The target was thiamine diphosphokinase from Bacillota.

Target sequence: MEPSTFNGRVVIVSGGSLGSWILDLIQEGDRIIGADAGALFLVRHGIKPHLSLGDFDSVSPEEQKDIHAESLESASFDPVDKNYTDTELAFRRGLDLKPSSILLLGATGSRLDHTLANVHLLRLSAEQGIPAAIEDAANRIRVLPPGSSMALGRSRFEHISLLPLSMRVAGINLAGFQYPLTDASLEIGQSLGISNALAAESGTVSSAEGWLLVIESIG

Starting minibinder sequence: DREKIQLQLDATEAMLRSDEEGGTAANEAMNKKHPKVYFKYVFPMTPEIKQAVRKLIQEFRERLAQ

A model of the two together, with the target as the first chain:
């Protein structure tokens, strides 16, 4: 009846910056969660969320009715629960499915405090061994846990920047980049890792200590 | 600098091996050559990225052969 584990990707669409680029990122087999205006966006584009949630205070009663009718599951909350934003609630519901990965969309482009809080959610997922990314029209944001590595390929994102999420990140190695690093350190406020690029068809990023943001961007 | 290139080659080969064979074997081999470099977790690679990583490995090997 109920699967204990979902081995696919969860895609969460929140209510920040929305656009047709989201439709290009959703794939067959994705488990889709809509939060607030993100749920309305999905329904308006003919995508039926597996779960829609939020207080829905920015949508009309007719719009909320549509979200409920077009979602497999929906939850409407009073704005009484002040411990979590709708995005964080959706993210935690996605994590409970034990997915192979999470893609968080519509998580940027509004209030900066919300954007930064959403970036912090990437660490929550990674601590559980579940890769997650935030993507918008110009950026892809991932986190590199301590003692881990990832490979990047060429893509539409021409700039690759490294930012610490810990006060200090150490043992950083970059291979295949225009500006390689070997056993380097990064502290908050340093620009050493900003605006790098691939110099080959792929590059690798690894670190020993601390948490690192890996941001790919256009521009 | 040949030492830096050798480290990058060894780490990149360990990443590919970890993706294909599982992390324990790749980490053991890497730790023997470079005791201060350790991969607890390697993000999975798509087939396209794996092919590009193999090309990167070959480029390092060619540079070291000079």
């Amino acid at each position: 009846m109920e699967p204990s584990t979902f081995n696919g990707r969860v895609v969460i669409v929140s209510g920040g910056s929305l656009g047709s680029w989201i439709l290009d990122l959703i794939q067959e087999g994705d488990r889709i969660i809509g939060a607030d205006a993100g749920a309305l966006f999905l329904v308006r584009h003919g995508i039926k969320p597996h779960l829609s949630l939020g207080d829905f205070d920015s949508v009309s009663p007719e719009e909320q009715k549509d979200i409920h009718a077009e979602s497999l599951e929906s939850a409407s909350f009073d704005p009484v629960d002040k411990n979590y934003t709708d995005t964080e609630l959706a993210f935690r519901r996605g994590l409970d499915l034990k997915p192979s990965s999470i893609l968080l969309l519509g998580a940027t482009g509004s209030r900066l405090d919300h954007t930064l809080a959403n970036v912090h959610l990437l660490r929550l997922s990674a601590e559980q061994g579940i890769p997650a990314a935030i993507e918008d029209a110009a950026n892809r944001i991932r986190v590199l846990p301590p003692g881990s590595s990832m490979a990047l390929g060429r893509s539409r994102f021409e700039h690759i920047s490294l930012l610490p999420l810990s006060m200090r990140v150490a043992g950083i190695n970059l291979a295949g980049f225009q500006y390689p690093l070997t056993d380097a350190s990064l502290e908050i406020g340093q620009s050493l890792g900003i605006s790098n690029a691939l110099a080959a068809e792929s590059g690798t990023v690894s670190s020993a200590e601390g948490w690192l943001l890996v941001i790919e961007s256009i521009g | 600098d040949r030492e830096k290139i050798q480290l990058q080659l060894d780490a990149t080969e360990a990443m590919l091996r970890s993706d294909e064979e599982g992390g324990t074997a790749a980490n053991e081999a890497m730790n023997k050559k470079h005791p201060k470099v350790y991969f607890k977790y390697v993000f999975p690679m798509t087939p396209e990225i794996k092919q590009a990583v193999r090309k990167l490995i070959q480029e390092f090997r060619e540079r070291l052969a000079q």

All structures were modeled rather than measured, so every effect on binding is a prediction.

The first mutant combined Y38F, K40Y and F60M, and its predicted effect on binding was negative. In the starting design, binder Tyr38 had grazed target Gly147, binder Lys40 had formed a backbone hydrogen bond with the same glycine, and binder Phe60 had rested on target Ala175. The mutant could not be placed reliably, leaving the cause unclear. The starting sequence remained the working design.

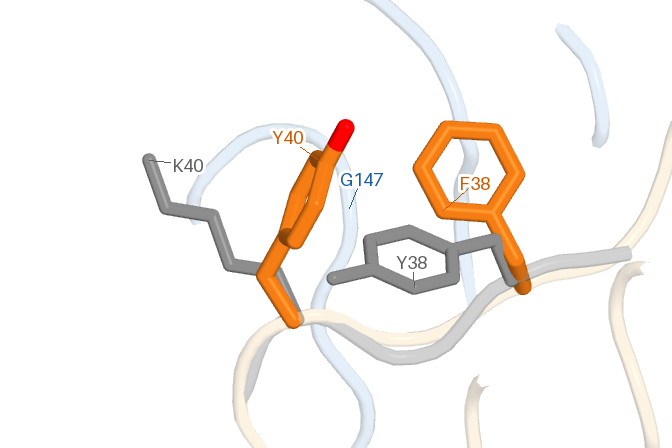
Y38F and K40Y are shown near target Gly147, with old side chains in gray, new ones in orange and the target in blue. Each close-up shows one of several predicted models, with close polar atoms joined by dashes; the text goes by what most predictions agree on, which may be fewer bonds.

Scoring of F39L, Y41H and A52G placed them far above the working design in predicted binding, and all three were adopted. Binder Leu39 lay against target Ser148 and Ser149, where phenylalanine had met Ser149 and Ser206. Binder His41 kept the backbone hydrogen bonds to target Gly147 and Ser149 but packed against Gly129 instead of Ser148. Binder Gly52 only brushed target Glu201 and Ser202, giving up alanine's packing and backbone hydrogen bond. Elsewhere, binder Gln8, Phe43 and Ile49 reached target Leu181, Gly129 and Leu152, respectively. The smaller residues may have let the binder settle more closely, although none could be credited individually.

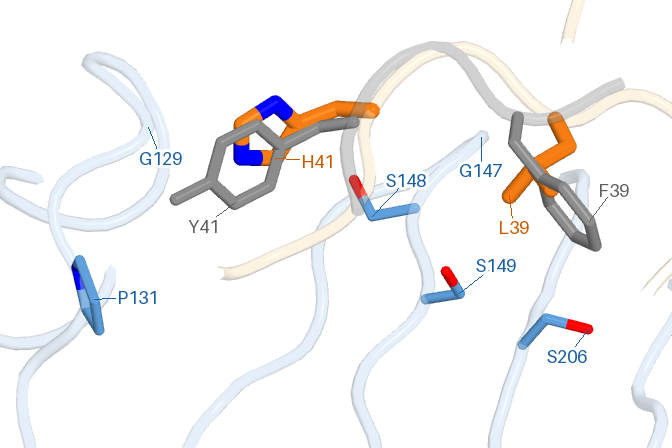
Y41H and F39L are shown with target Gly129, Gly147, Ser148, Ser149 and Ser206.

The mutant carrying Q8D, Y38K and F43N was a predicted loser for binding, by a wide margin. Binder Asp8 touched target Ala175 but lacked glutamine's hydrogen bonds to Leu174, Leu181 and Thr182. Binder Asn43 hydrogen-bonded to target Ser149 and still met Met150, but left a largely nonpolar patch that included Pro131, Leu144 and Pro145. These losses probably outweighed a new salt bridge from binder Lys38 to target Glu209.

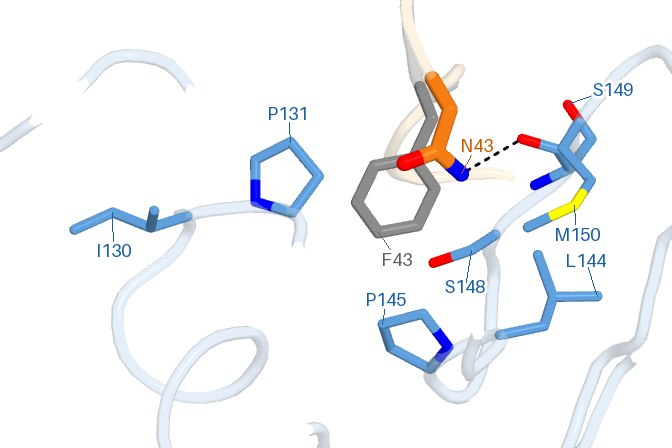
F43N is shown with target Pro131, Leu144, Pro145, Ser149 and Met150.

The computed effect of T12S, Y38R and G52Y on binding was strongly negative. Binder Tyr38 had packed against target Gly147, while binder Thr12 and Gly52 had made only marginal contact. No dependable complex emerged. Tyrosine at binder position 52 may have crowded target Glu201 and Ser202, but this was not tested separately.

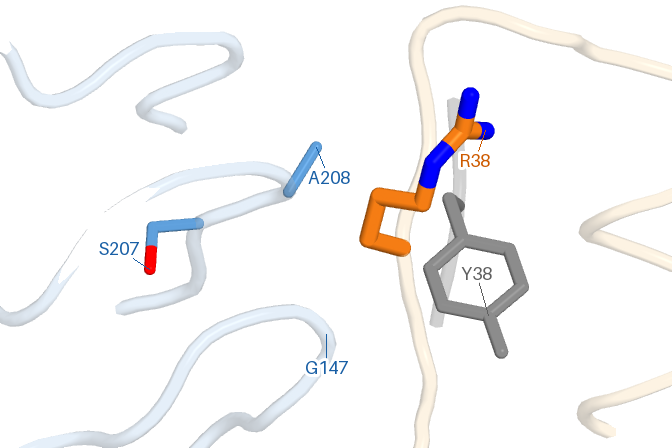
Y38R is overlaid on the earlier pose beside target Gly147, Ser207 and Ala208.

Y38K alone scored above the working design in predicted binding and was carried forward. In the binder's loop, tyrosine's contact with target Gly147 gave way to packing against Ala208 and a salt bridge with Glu209. The long, positively charged lysine appeared to suit this acidic spot, which implicated Q8D, F43N or both in the earlier decline of the mutant that included Y38K.

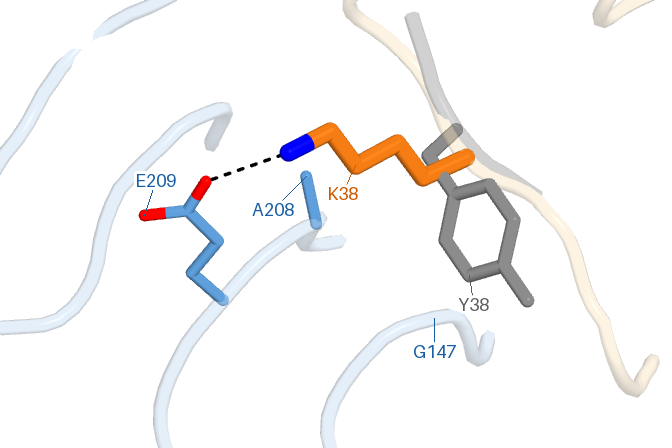
Y38K is shown with target Gly147, Ala208 and Glu209.

Together, K36E, I49R and K55R lost heavily in predicted binding. Binder Lys36 and Lys55 had formed salt bridges with target Asp183 and Glu201, respectively, and binder Ile49 had nestled against target Ala151, Leu152 and Gly153. The mutant had no trustworthy placement. Repulsion between binder Glu36 and target Asp183 was a plausible cause, as was forcing a charge into the isoleucine's site.

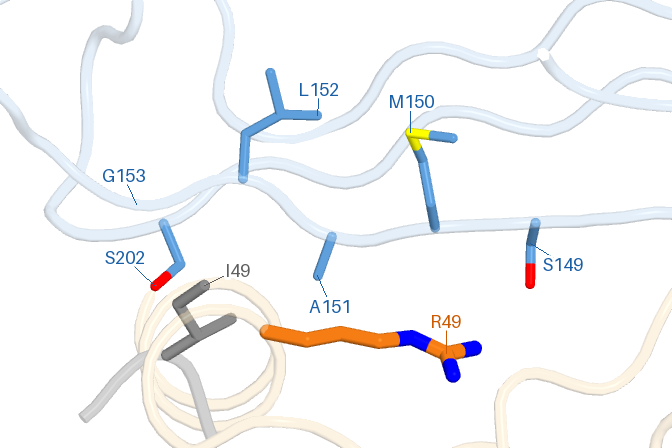
I49R is overlaid on the earlier pose near target Ala151, Leu152, Gly153 and Ser202.

K4L, K38H and V42Y had a strongly negative effect on modeled binding. Binder Leu4 preserved the contact with target Thr182, and binder Tyr42 reached target Pro145, whereas valine had only skimmed Ser149. Binder His38 met target Gly147 and Ala208 but lost the salt bridge to Glu209, as expected of a shorter, mostly neutral side chain. That loss probably contributed, along with reduced packing by binder Leu7, Leu39 and Lys40.

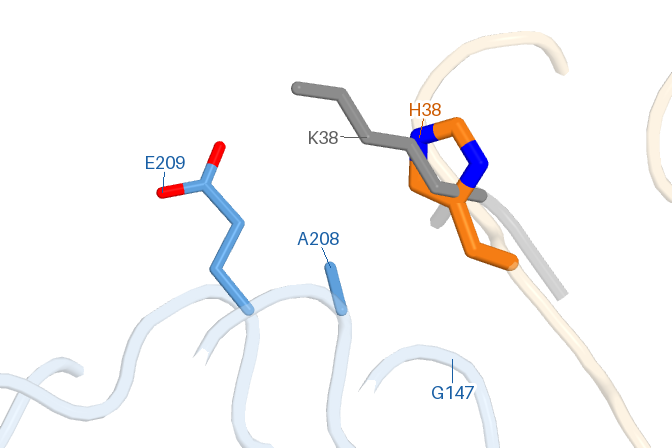
K38H is shown with target Gly147, Ala208 and Glu209.

Scoring of K55R alone put its predicted binding about level with the working design, and lysine was retained. The arginine, in the binder's third helix, still lay against target Glu201 but formed no salt bridge. This bridge therefore seemed to matter little, and K36E or I49R more likely explained the earlier loss.

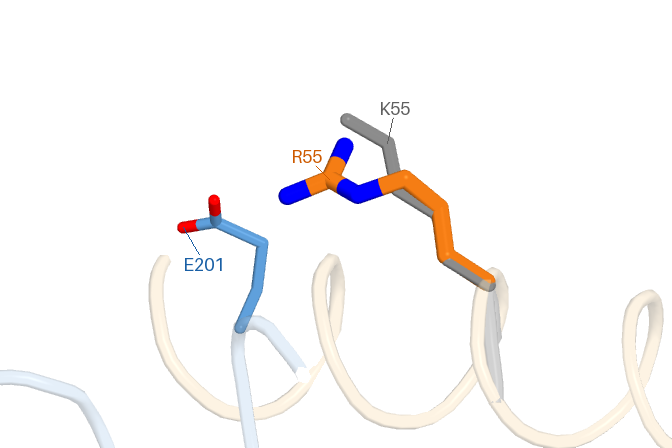
K55R is shown beside target Glu201.

The combination of M15I, V37I and G52Y was judged a heavy loser for predicted binding. Binder Met15, in the first helix, had spanned target Ser149, Met150, Ala151 and Thr204, while binder Val37 and Gly52 had scarcely reached the target. As with the previous mutant containing G52Y, no reliable bound arrangement was found. This cast suspicion on the tyrosine, although replacing flexible methionine with branched isoleucine could also have been costly.

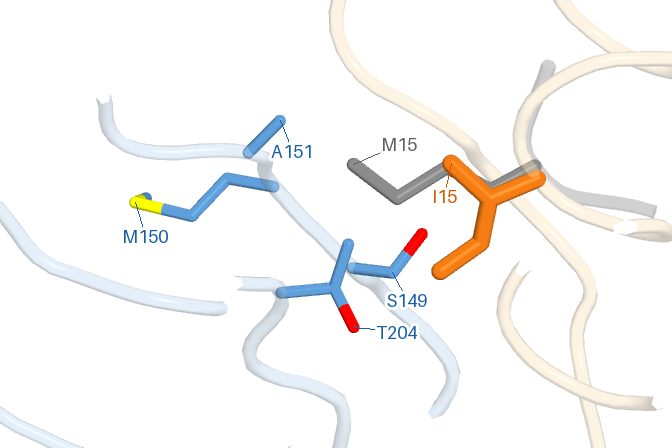
M15I is shown with target Ser149, Met150, Ala151 and Thr204.

The predicted effect of L7F, K36V and K40H on binding was sharply negative. Binder Phe7 added target Asn173 to the existing Thr182 contact, and binder His40 engaged target Gly147 much as lysine had. Binder Val36, however, could not form the salt bridge to target Asp183. Binder Lys4 also left target Thr182, and binder Met15 withdrew from target Met150 and Ala151, so either lost charge pairing or disturbed helix packing could have been responsible.

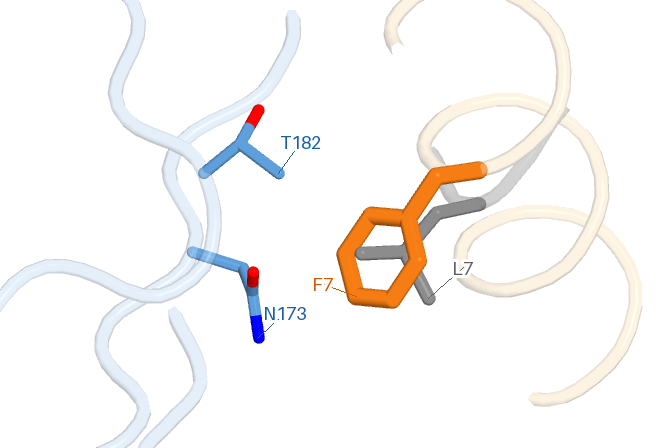
L7F is shown with target Asn173 and Thr182.

The reversion L39F scored far below the working design in predicted binding. Binder Leu39 had packed against target Ser148, whereas phenylalanine met Ser149. Binder Leu7, Met15 and Phe43 lost contact with target Thr182, Ala151 and Ala126, respectively. The bulkier ring apparently disturbed seating across the interface, suggesting that leucine had contributed to the earlier large gain.

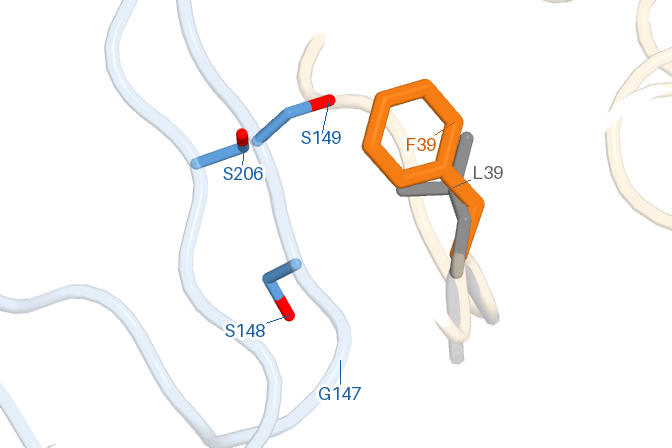
L39F is shown with target Gly147, Ser148, Ser149 and Ser206.

The mutant with L39P, F43D and K55D lost by a wide margin in computed binding. The binder shifted, with its Pro39 meeting target Gly129 instead of Ser148 and its Asp55 making no lasting contact. Binder Asp43 gave up both the nonpolar packing and the backbone hydrogen bond to target Ser149, and the bridge from binder Lys38 to target Glu209 disappeared. Each mutation was a plausible cause, since proline restricts the backbone and the aspartates replaced residues facing a hydrophobic patch and an acidic side chain.

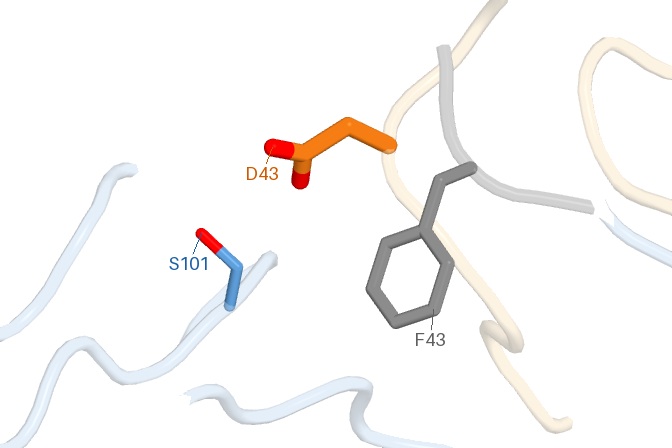
F43D is shown near target Ser101, with the old binder overlaid on the new pose.

The effect of I49F on predicted binding was strongly negative. From the third helix, binder Ile49 had fitted against target Ala151, Leu152 and Gly153, with a backbone hydrogen bond to Ser202. The mutant yielded no credible complex. Hydrophobicity alone was evidently insufficient, and the site probably lacked room for an aromatic ring.

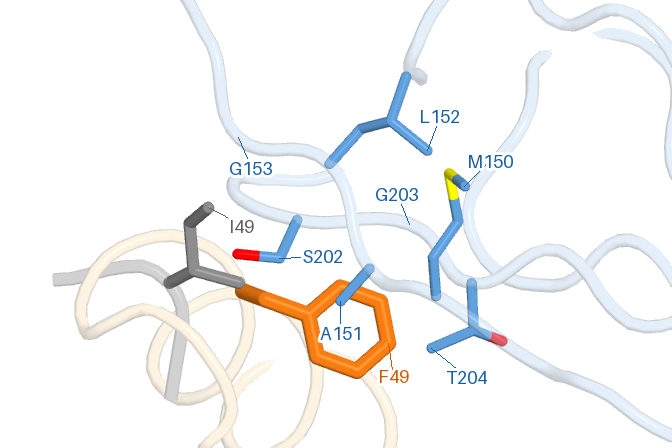
I49F is overlaid on the earlier pose near target Ala151, Leu152, Gly153 and Ser202.

Scoring placed M15Y, L39Y and F43Y far below the working design in expected binding. Binder Tyr15 kept methionine's contacts and added a hydrogen bond to the backbone of target Ala151. Binder Tyr43 bonded to the backbone of target Val143 instead of Ser149, and binder position 39 moved from target Ser148 to Pro145 and Pro146. The binder shifted, breaking its Lys38 salt bridge and its Lys40 backbone bond to target Gly147. The new hydrogen bonds apparently did not compensate for the displaced loop.

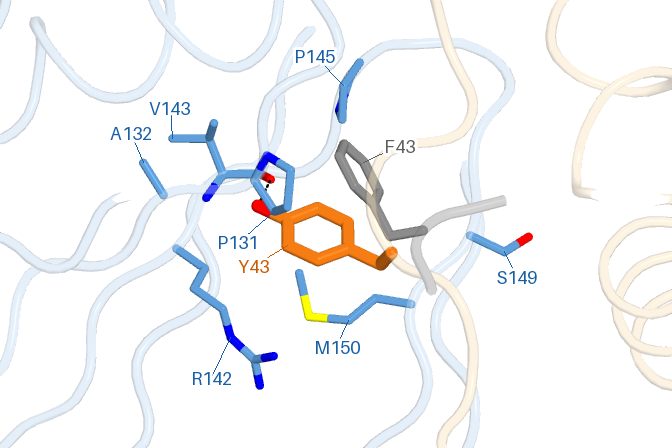
F43Y is shown with target Pro131, Arg142, Val143 and Met150.

The mutant combining A11I, F43M and F60L was a predicted winner for binding and became the working design. Binder Ile11 reached target Asn173, where alanine had made no stable contact. Binder Met43 kept the backbone bond to target Ser149 and the packing against Met150, but shed the ring's other contacts. Binder Leu60 no longer met target Ala175, and binder Gln8 lost hydrogen bonds to target Leu174 and Thr182. New packing by binder Ile11, and by binder Leu39 against target Ser149, may have helped, but the contacts did not fully explain the gain.

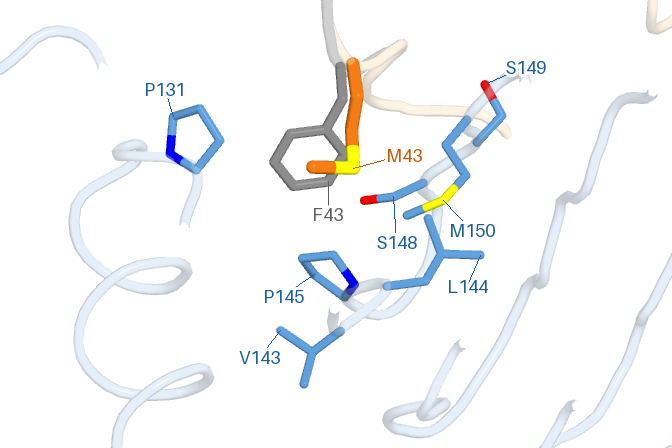
F43M is shown with target Pro131, Leu144, Pro145, Ser149 and Met150.

The modeled effect of M15K, L39T and I49V on binding was strongly negative. Binder Lys15 hydrogen-bonded to target Ser149 and Thr204 but lost methionine's packing against Met150 and Ala151. Binder Thr39 made only glancing contacts in place of leucine's packing, and binder Val49 fell short of target Gly153. All three mutations reduced packing, which probably outweighed the added polar bonds.

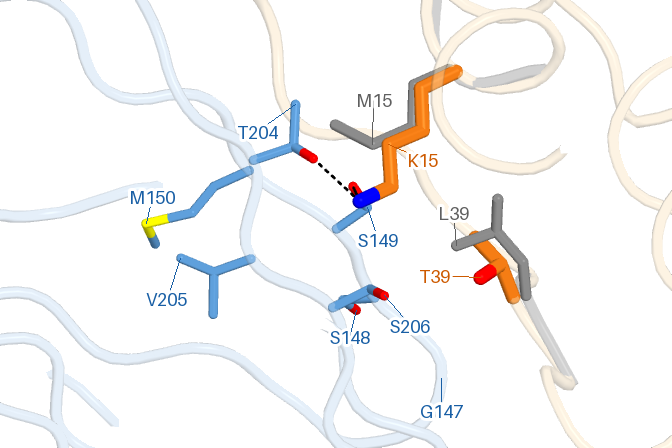
M15K and L39T are shown with target Ser148, Ser149, Met150 and Thr204.

M43I scored about level with the working design in predicted binding, and methionine was retained. Binder Ile43 preserved the backbone bond to target Ser149 and the contact with Met150, and also touched Pro131. The position appeared to accept either aliphatic side chain.

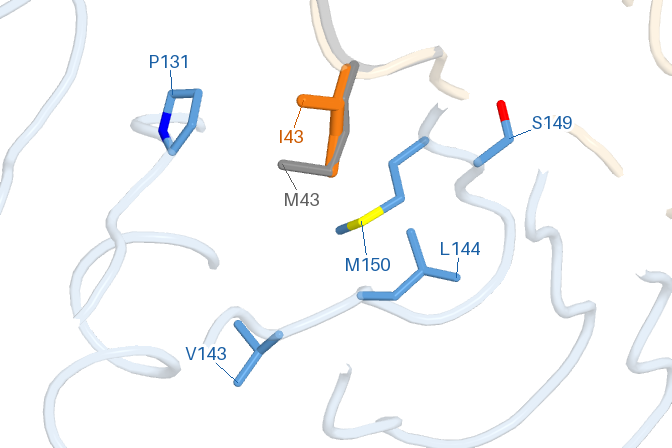
M43I is shown with target Pro131, Ser149 and Met150.

The best design overall carried A11I, Y38K, F39L, Y41H, F43M, A52G and F60L. Its predicted binding was far better than that of the start, and its interface was modeled with confidence.

Final sequence: DREKIQLQLDITEAMLRSDEEGGTAANEAMNKKHPKVKLKHVMPMTPEIKQGVRKLIQELRERLAQ

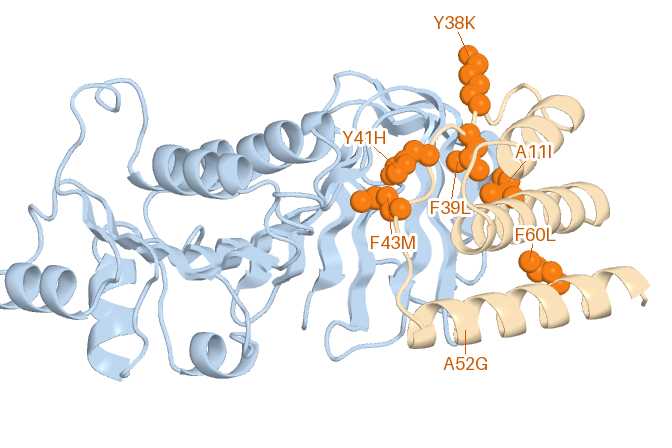
The final complex is shown with the target in pale blue, the binder in pale orange and the side chains that differ from the start as orange spheres.

Overall, the predictions favored a binder loop whose residues 40, 41 and 43 formed backbone hydrogen bonds with target Gly147 and Ser149. Within that loop, single mutations supported lysine at 38, paired with target Glu209, and leucine rather than phenylalanine at 39. Binder position 43 accepted nonpolar methionine, isoleucine or phenylalanine against target Met150. From the helices, the favored packing came from binder Met15 and Ile49 around target Ala151, with binder Ile11 possibly helping at target Asn173. Binder Lys36 opposite target Asp183 appeared worth keeping, whereas binder position 55 tolerated either lysine or arginine.

The predictions most clearly disfavored phenylalanine at binder positions 39 and 49. Polar or charged residues at 43, tyrosine in place of Gly52, and replacement of binder Met15 or Lys36 also fared poorly, although only in combination with other mutations. Added hydrogen bonds did not rescue mutants that lost nonpolar packing or displaced the loop.